The binder covers a surface of a MazF family toxin from Bacilli that runs from a helix and neighboring strands across to loops bearing methionine and phenylalanine side chains. The binder itself is a helical minibinder of 80 residues.

Target sequence: MAYQPRQKDIVWINFNPSKGHEIQKRRPALIVSSDDYNHATHFVIVCPITNTKRKLKTHLRLKGYQTTGQVMTQQMYSLDVTEAGGREIQYIERMSKKDFHLIKQLIQYNFDF

Starting binder sequence: GEKEVRKQARKAVKLAAKLIRKYPKVAKDPHMVQAVGQAVLYEYYKKNPMGTPEEIKLFVRLFLKGFEKAAKEILKEANQ

Computed backbone of the complex, before any changes:
Amino acid sequence: MAYQPRQKDIVWINFNPSKGHEIQKRRPALIVSSDDYNHATHFVIVCPITNTKRKLKTHLRLKGYQTTGQVMTQQMYSLDVTEAGGREIQYIERMSKKDFHLIKQLIQYNFDF
Amino acid sequence: GEKEVRKQARKAVKLAAKLIRKYPKVAKDPHMVQAVGQAVLYEYYKKNPMGTPEEIKLFVRLFLKGFEKAAKEILKEANQ
């Protein structure tokens, strides 16, 4: 069955798929947009996951997952998940409800104007 | 139609740009500019239902293109 992206999924994303070398451009990311948004728009909004050691209040370090790194809640990107874009997204694992609740709180702090 | 979708996309981009410029710390940070843009897109969609699936996809594409241009201008202004 083809993968259908869902909120809380941790996925591989190819940021420059048309330019070749997927391994060099591929990074893990967390889907933060709702299932309703994803279905209606055919886009997902993701936060990248990186192994940088820079500590910010808005990062969540992954513990107990296959994926290593920190979720960078201050960075958000929209990705087209239709035919071509869906080919560039691969499921890894799913974040727990508990950890995703923390992600939501961190995102709220980013936009507390 | 398509004309209305383009109008809504422009309005959403203007809203995002106005919000970002109001907060200098946001406007100076490329990551925060991008994140606020995505948040505005998400909230605008939720509050302003579009018609057909084709119109929804067009709206999102137009917003992303327009916001990319606005974000570059904002960052240039804020980091002079």

All structures and binding effects described here are computed, not measured. Each mutant is made from, and compared with, the baseline, meaning the best design so far.

Problem: Is the predicted effect of V60M on affinity positive, negative, or null?

Solution: Negative. V60, on binder helix 4, rests against target T41 and F43. The longer methionine may not fit there, although the mutant cannot be placed reliably on the target.

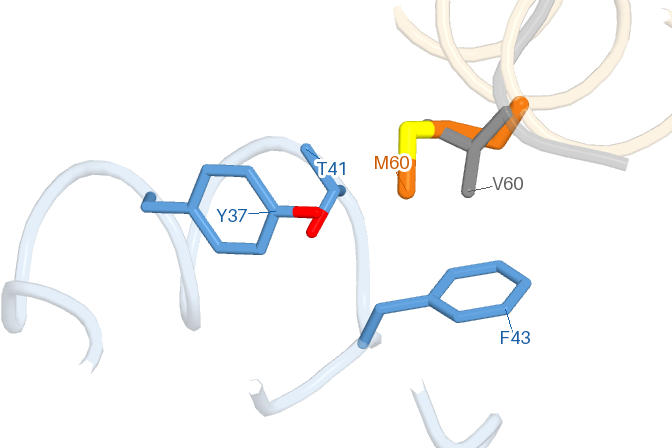
V60M beside target Y37, T41 and F43, with the old side chain gray, the new one orange and target residues blue. Here and below, any dashes link polar atoms that lie close in one sampled model; a bond that most other predictions lack is treated as absent in the text.

Problem: Is the L19M mutant predicted to be the better binder?

Solution: No, it is predicted to be comparable. Leucine and methionine both reach from helix 1 to target F113, apparently supplying equivalent nonpolar contact.

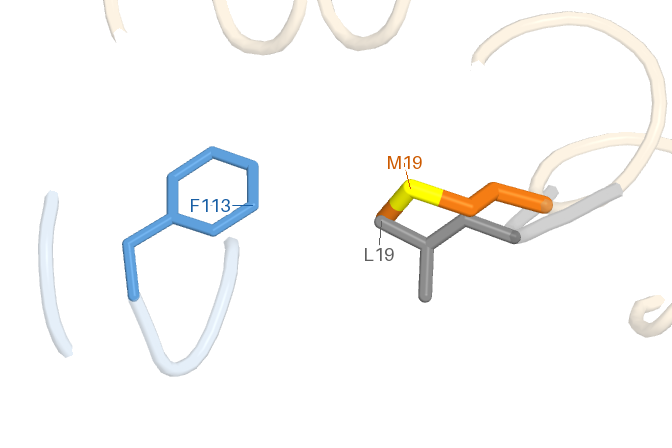
L19M beside target F113.

Problem: Does H31T disrupt the modelled association with the target?

Solution: No, modelled association is essentially unaffected. Threonine keeps the histidine's contact from helix 3 to target Q75, suggesting that the ring is dispensable.

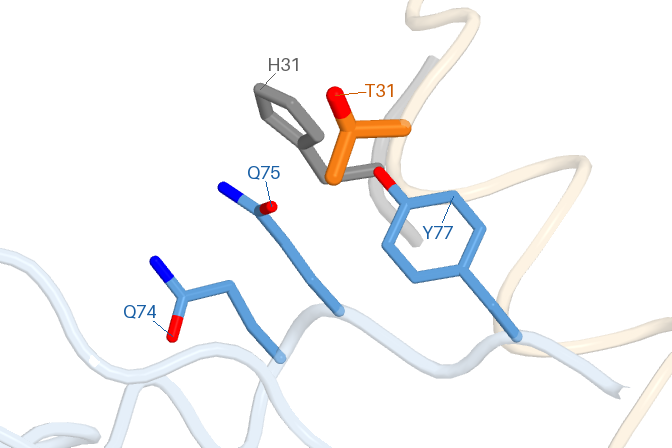
H31T with target Q74, Q75 and Y77.

Problem: In which direction, if any, does K57G move predicted binding?

Solution: There is no clear change. K57, on helix 4, only grazes target T41, H42, F43 and T82, so there may be little to lose. How the glycine mutant sits is uncertain.

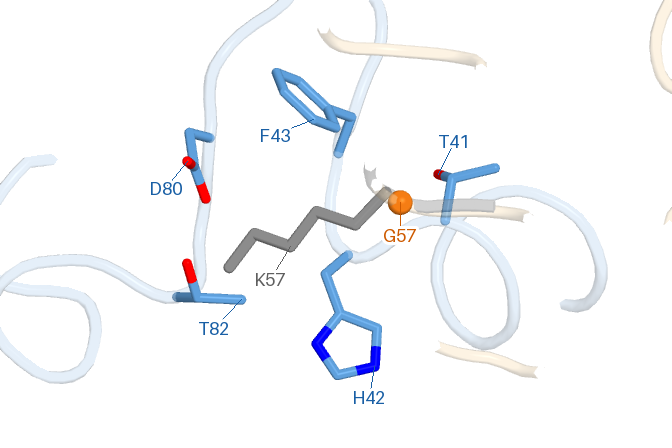
K57G near target T41, H42, F43 and T82.

Problem: Is the computed effect of Y45F on affinity positive, negative, or null?

Solution: Roughly null. Y45, on helix 3, lies against target Y37, A40 and T41. Phenylalanine keeps the ring, hinting that the hydroxyl matters little, but its own contacts cannot be assigned with confidence.

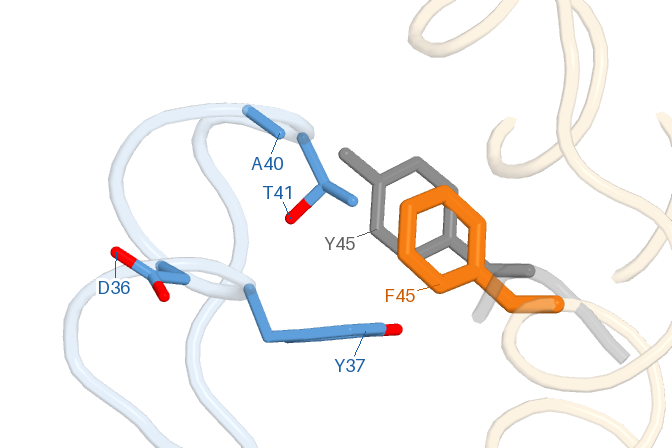
Y45F with target Y37, A40 and T41.

Problem: Is the Y42G mutant predicted to bind better than the baseline?

Solution: No, it is predicted to be worse. Y42, on helix 3, nestles among target S33, Y37 and I45 and hydrogen bonds to the backbone and side chain of target S34. Glycine has neither ring nor hydroxyl, which probably explains the loss, and it yields no dependable model of the complex.

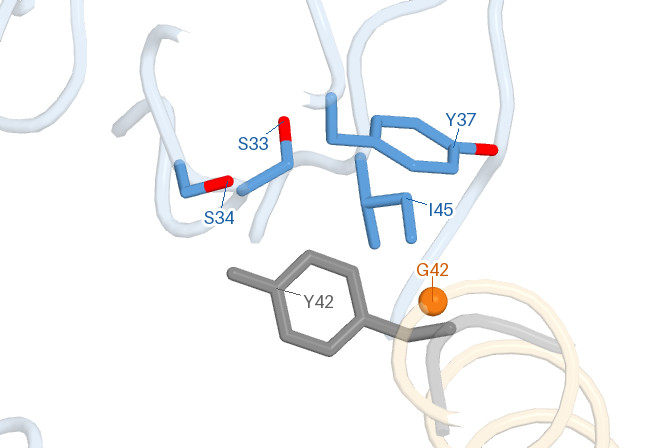
Y42G with target S33, S34, Y37 and I45.

Problem: Does Y42W disrupt the predicted association?

Solution: Yes, predicted association is disrupted, and the binding geometry is uncertain. Tryptophan is aromatic but bulkier, and lacks the hydroxyl suited to target S34. Alongside the glycine result, this suggests that the site needs tyrosine's particular shape and polarity.

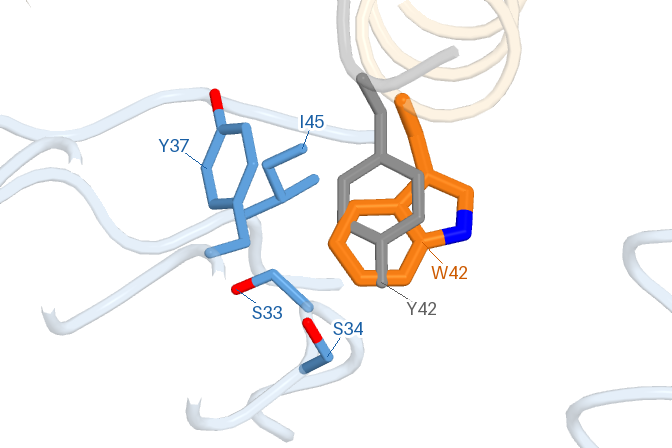
Y42W with target S33, S34, Y37 and I45.

Problem: Which way, if at all, does Q38W shift computed binding?

Solution: Downward. Q38, on helix 3, contacts target M76 and Y77 and hydrogen bonds to target S78. A rigid indole plausibly forfeits that bond and crowds its neighbors, though no reliable structure confirms this.

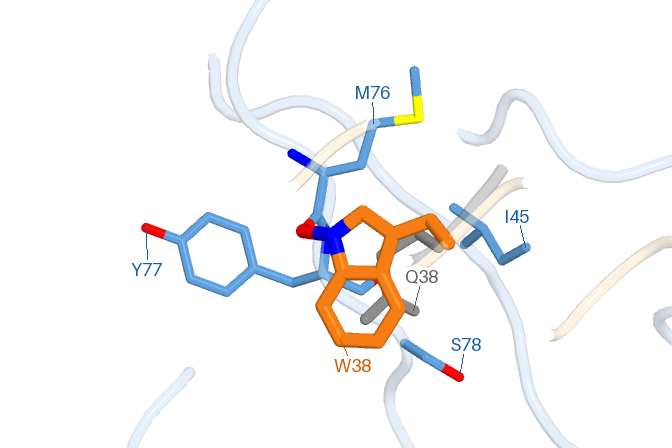
Q38W beside target M76, Y77 and S78.

Problem: Is the expected effect of L41F on affinity positive, negative, or null?

Solution: Negative. L41, on helix 3, merely brushes target Y37 and S78, and the mutant has no well-defined placement. These faint contacts do not explain the loss.

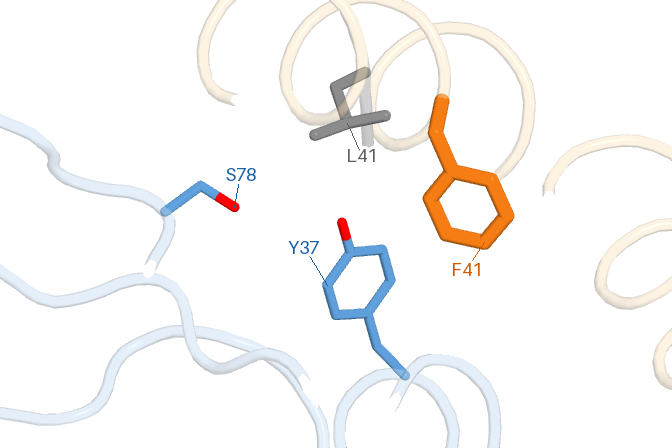
L41F near target Y37 and S78.

Problem: Is the L19Y mutant predicted to be the better binder?

Solution: No, it is predicted to be similar. Leucine's contact with target F113 gives way to a glancing one between tyrosine and target D112. Together with L19M, this suggests a tolerant position.

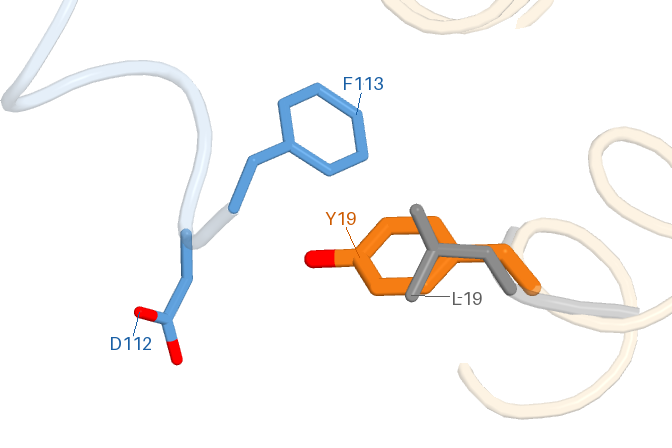
L19Y with target D112 and F113.

Problem: Does A35I disrupt the modelled association?

Solution: Yes, modelled association suffers. The methyl group of A35, on helix 3, fits against target M76 and F111. Branched isoleucine probably needs more room than is available, though the mutant's arrangement is unresolved.

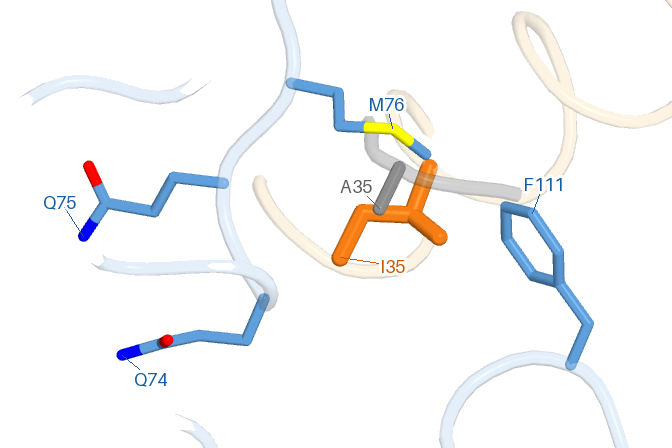
A35I beside target M76 and F111.

Problem: In which direction, if any, does L64K move predicted binding?

Solution: Downward. L64, on helix 4, leans on target F43 and S78. Lysine cannot be positioned confidently, but burying its charge where leucine covers an aromatic ring would likely be costly.

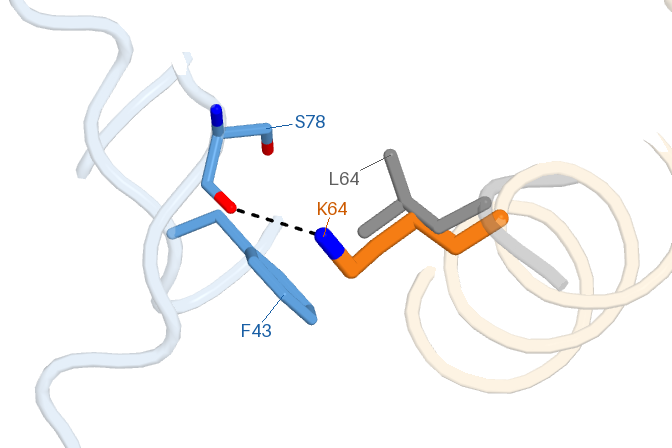
L64K with target F43 and S78.

Problem: Is the predicted effect of A35G on affinity positive, negative, or null?

Solution: About null. Glycine only skims target Q74, M76 and F111, loosening alanine's packing, while binder V40 gains contact with target F113. The loss and gain may cancel.

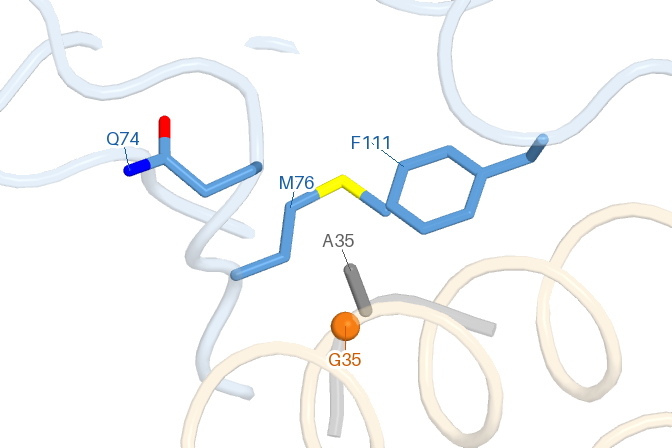
A35G near target Q74, M76 and F111.

Problem: Is the A70V mutant expected to bind better than the baseline?

Solution: No, it is expected to be comparable. Neither side chain at this helix 4 position makes lasting contact with the target. The starting design remains the baseline.

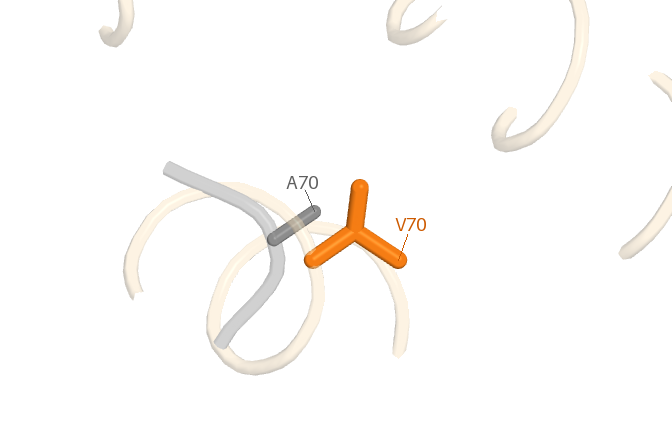
A70V, with no target residue close enough to draw.

Problem: Does V36G disrupt the predicted association?

Solution: No, predicted association is greatly promoted, and this mutant becomes the baseline. V36, on helix 3, presses on target F111 and F113, whereas glycine hardly reaches them. Meanwhile binder M32 gains contact with target F111, binder A35 with target Q75, and binder V40 with target F113. Removing the valine seems to let the helix settle more snugly, outweighing a lost salt bridge between binder R61 and target D80.

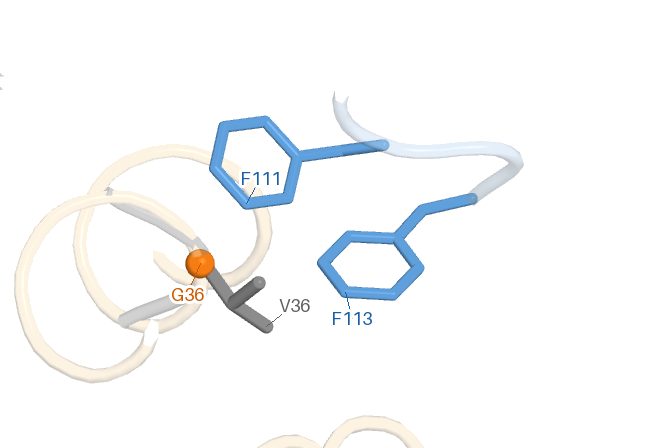
V36G beside target F111 and F113.

Problem: Which way, if at all, does G36M shift computed binding?

Solution: Downward, so G36 stays. Methionine meets target F111, and binder R61 regains its salt bridge, but binder M32 and V40 lose their hold on target F111 and F113, respectively. Like valine, methionine appears to prop its neighbors away from the target.

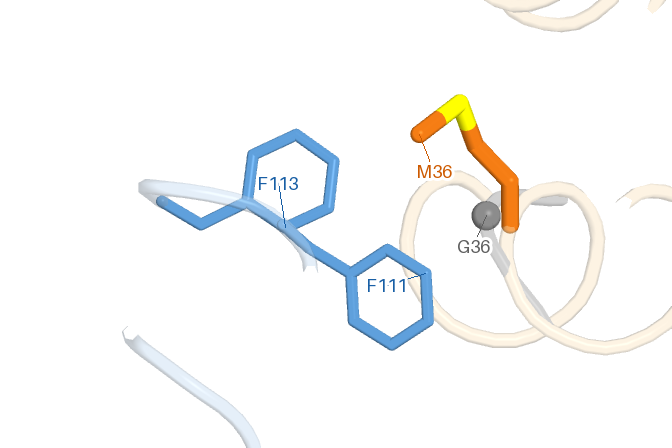
G36M beside target F111 and F113.

Problem: Is the computed effect of H31K on affinity positive, negative, or null?

Solution: Positive, and K31 joins G36 in the baseline. Lysine contacts target Q75, as histidine does, while target F113 gains binder I20 as a partner and loses binder A39. A long, flexible side chain may permit a subtle repositioning, but the contacts do not clearly explain the gain. The neutral threonine substitution also touches target Q75, though on an earlier baseline.

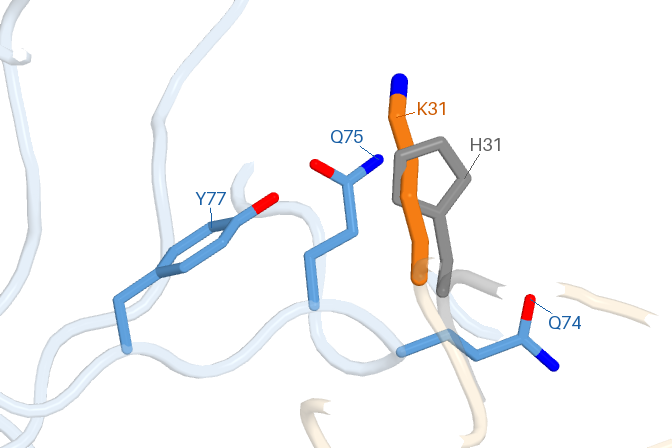
H31K with target Q74, Q75 and Y77.

Problem: Is the A39I mutant predicted to be the better binder?

Solution: Yes, it is predicted to be better, and I39 is carried forward. Alanine at this helix 3 position contacts target F111, while isoleucine also reaches target M76 and F113, probably filling a nonpolar hollow. Binder V26 gains contact with target F111, and binder Q38 with target I45. In exchange, binder L19 parts from target F113, and binder I56 from target A40.

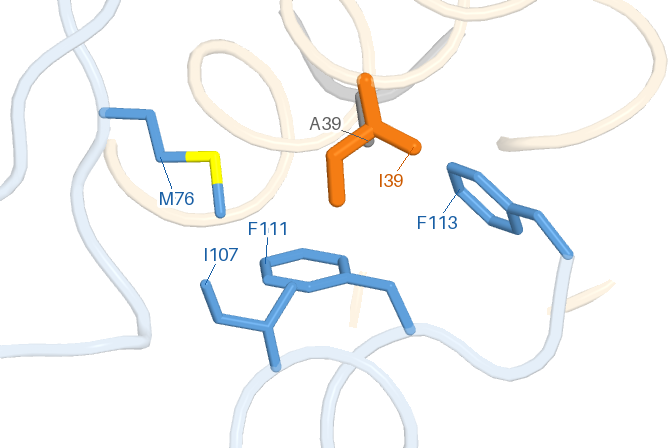
A39I among target M76, I107, F111 and F113.

Problem: Does I39V disrupt the modelled association?

Solution: No, modelled association is about the same, and the baseline keeps I39. Valine still reaches target M76, F111 and F113, so either branched side chain seems sufficient. Binder L19 and I56 recover their lost contacts and binder K57 meets target H42, while binder Y45 leaves target A40.

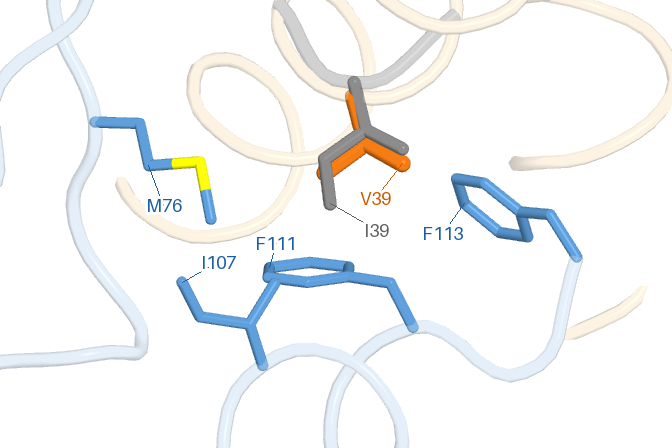
I39V among target M76, I107, F111 and F113.

The best design overall carries the substitutions V36G, H31K and A39I, and is predicted to bind far better than the start.

Final binder sequence: GEKEVRKQARKAVKLAAKLIRKYPKVAKDPKMVQAGGQIVLYEYYKKNPMGTPEEIKLFVRLFLKGFEKAAKEILKEANQ

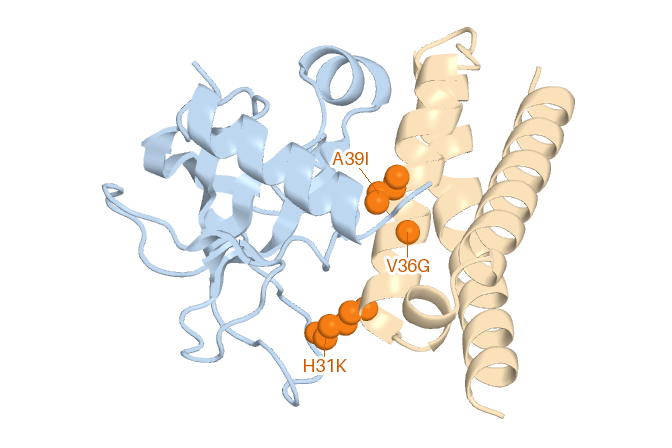
The whole final complex, with the target pale blue, the binder pale orange and side chains that differ from the start as orange spheres.

The predictions favor a binder whose helix 3 lies close against target M76, F111 and F113. That means glycine at binder position 36, alanine or glycine at 35, and a branched nonpolar residue, isoleucine or valine, at 39, with binder M32 and V40 completing the cover. At binder position 31, beside target Q75, they prefer lysine to histidine.

They also favor keeping binder Q38 and Y42, which combine packing with hydrogen bonds to target S78 and S34, respectively, and binder V60 and L64 as nonpolar partners for target F43. Either tyrosine or phenylalanine serves at binder position 45, and positions 19, 57 and 70 tolerate the substitutions tried.

In the binder, the predictions argue against added bulk at 35, 36, 38, 41 and 60, against replacing Y42, and against lysine at 64. Close nonpolar fit appears to matter more on this surface than the salt bridge to target D80.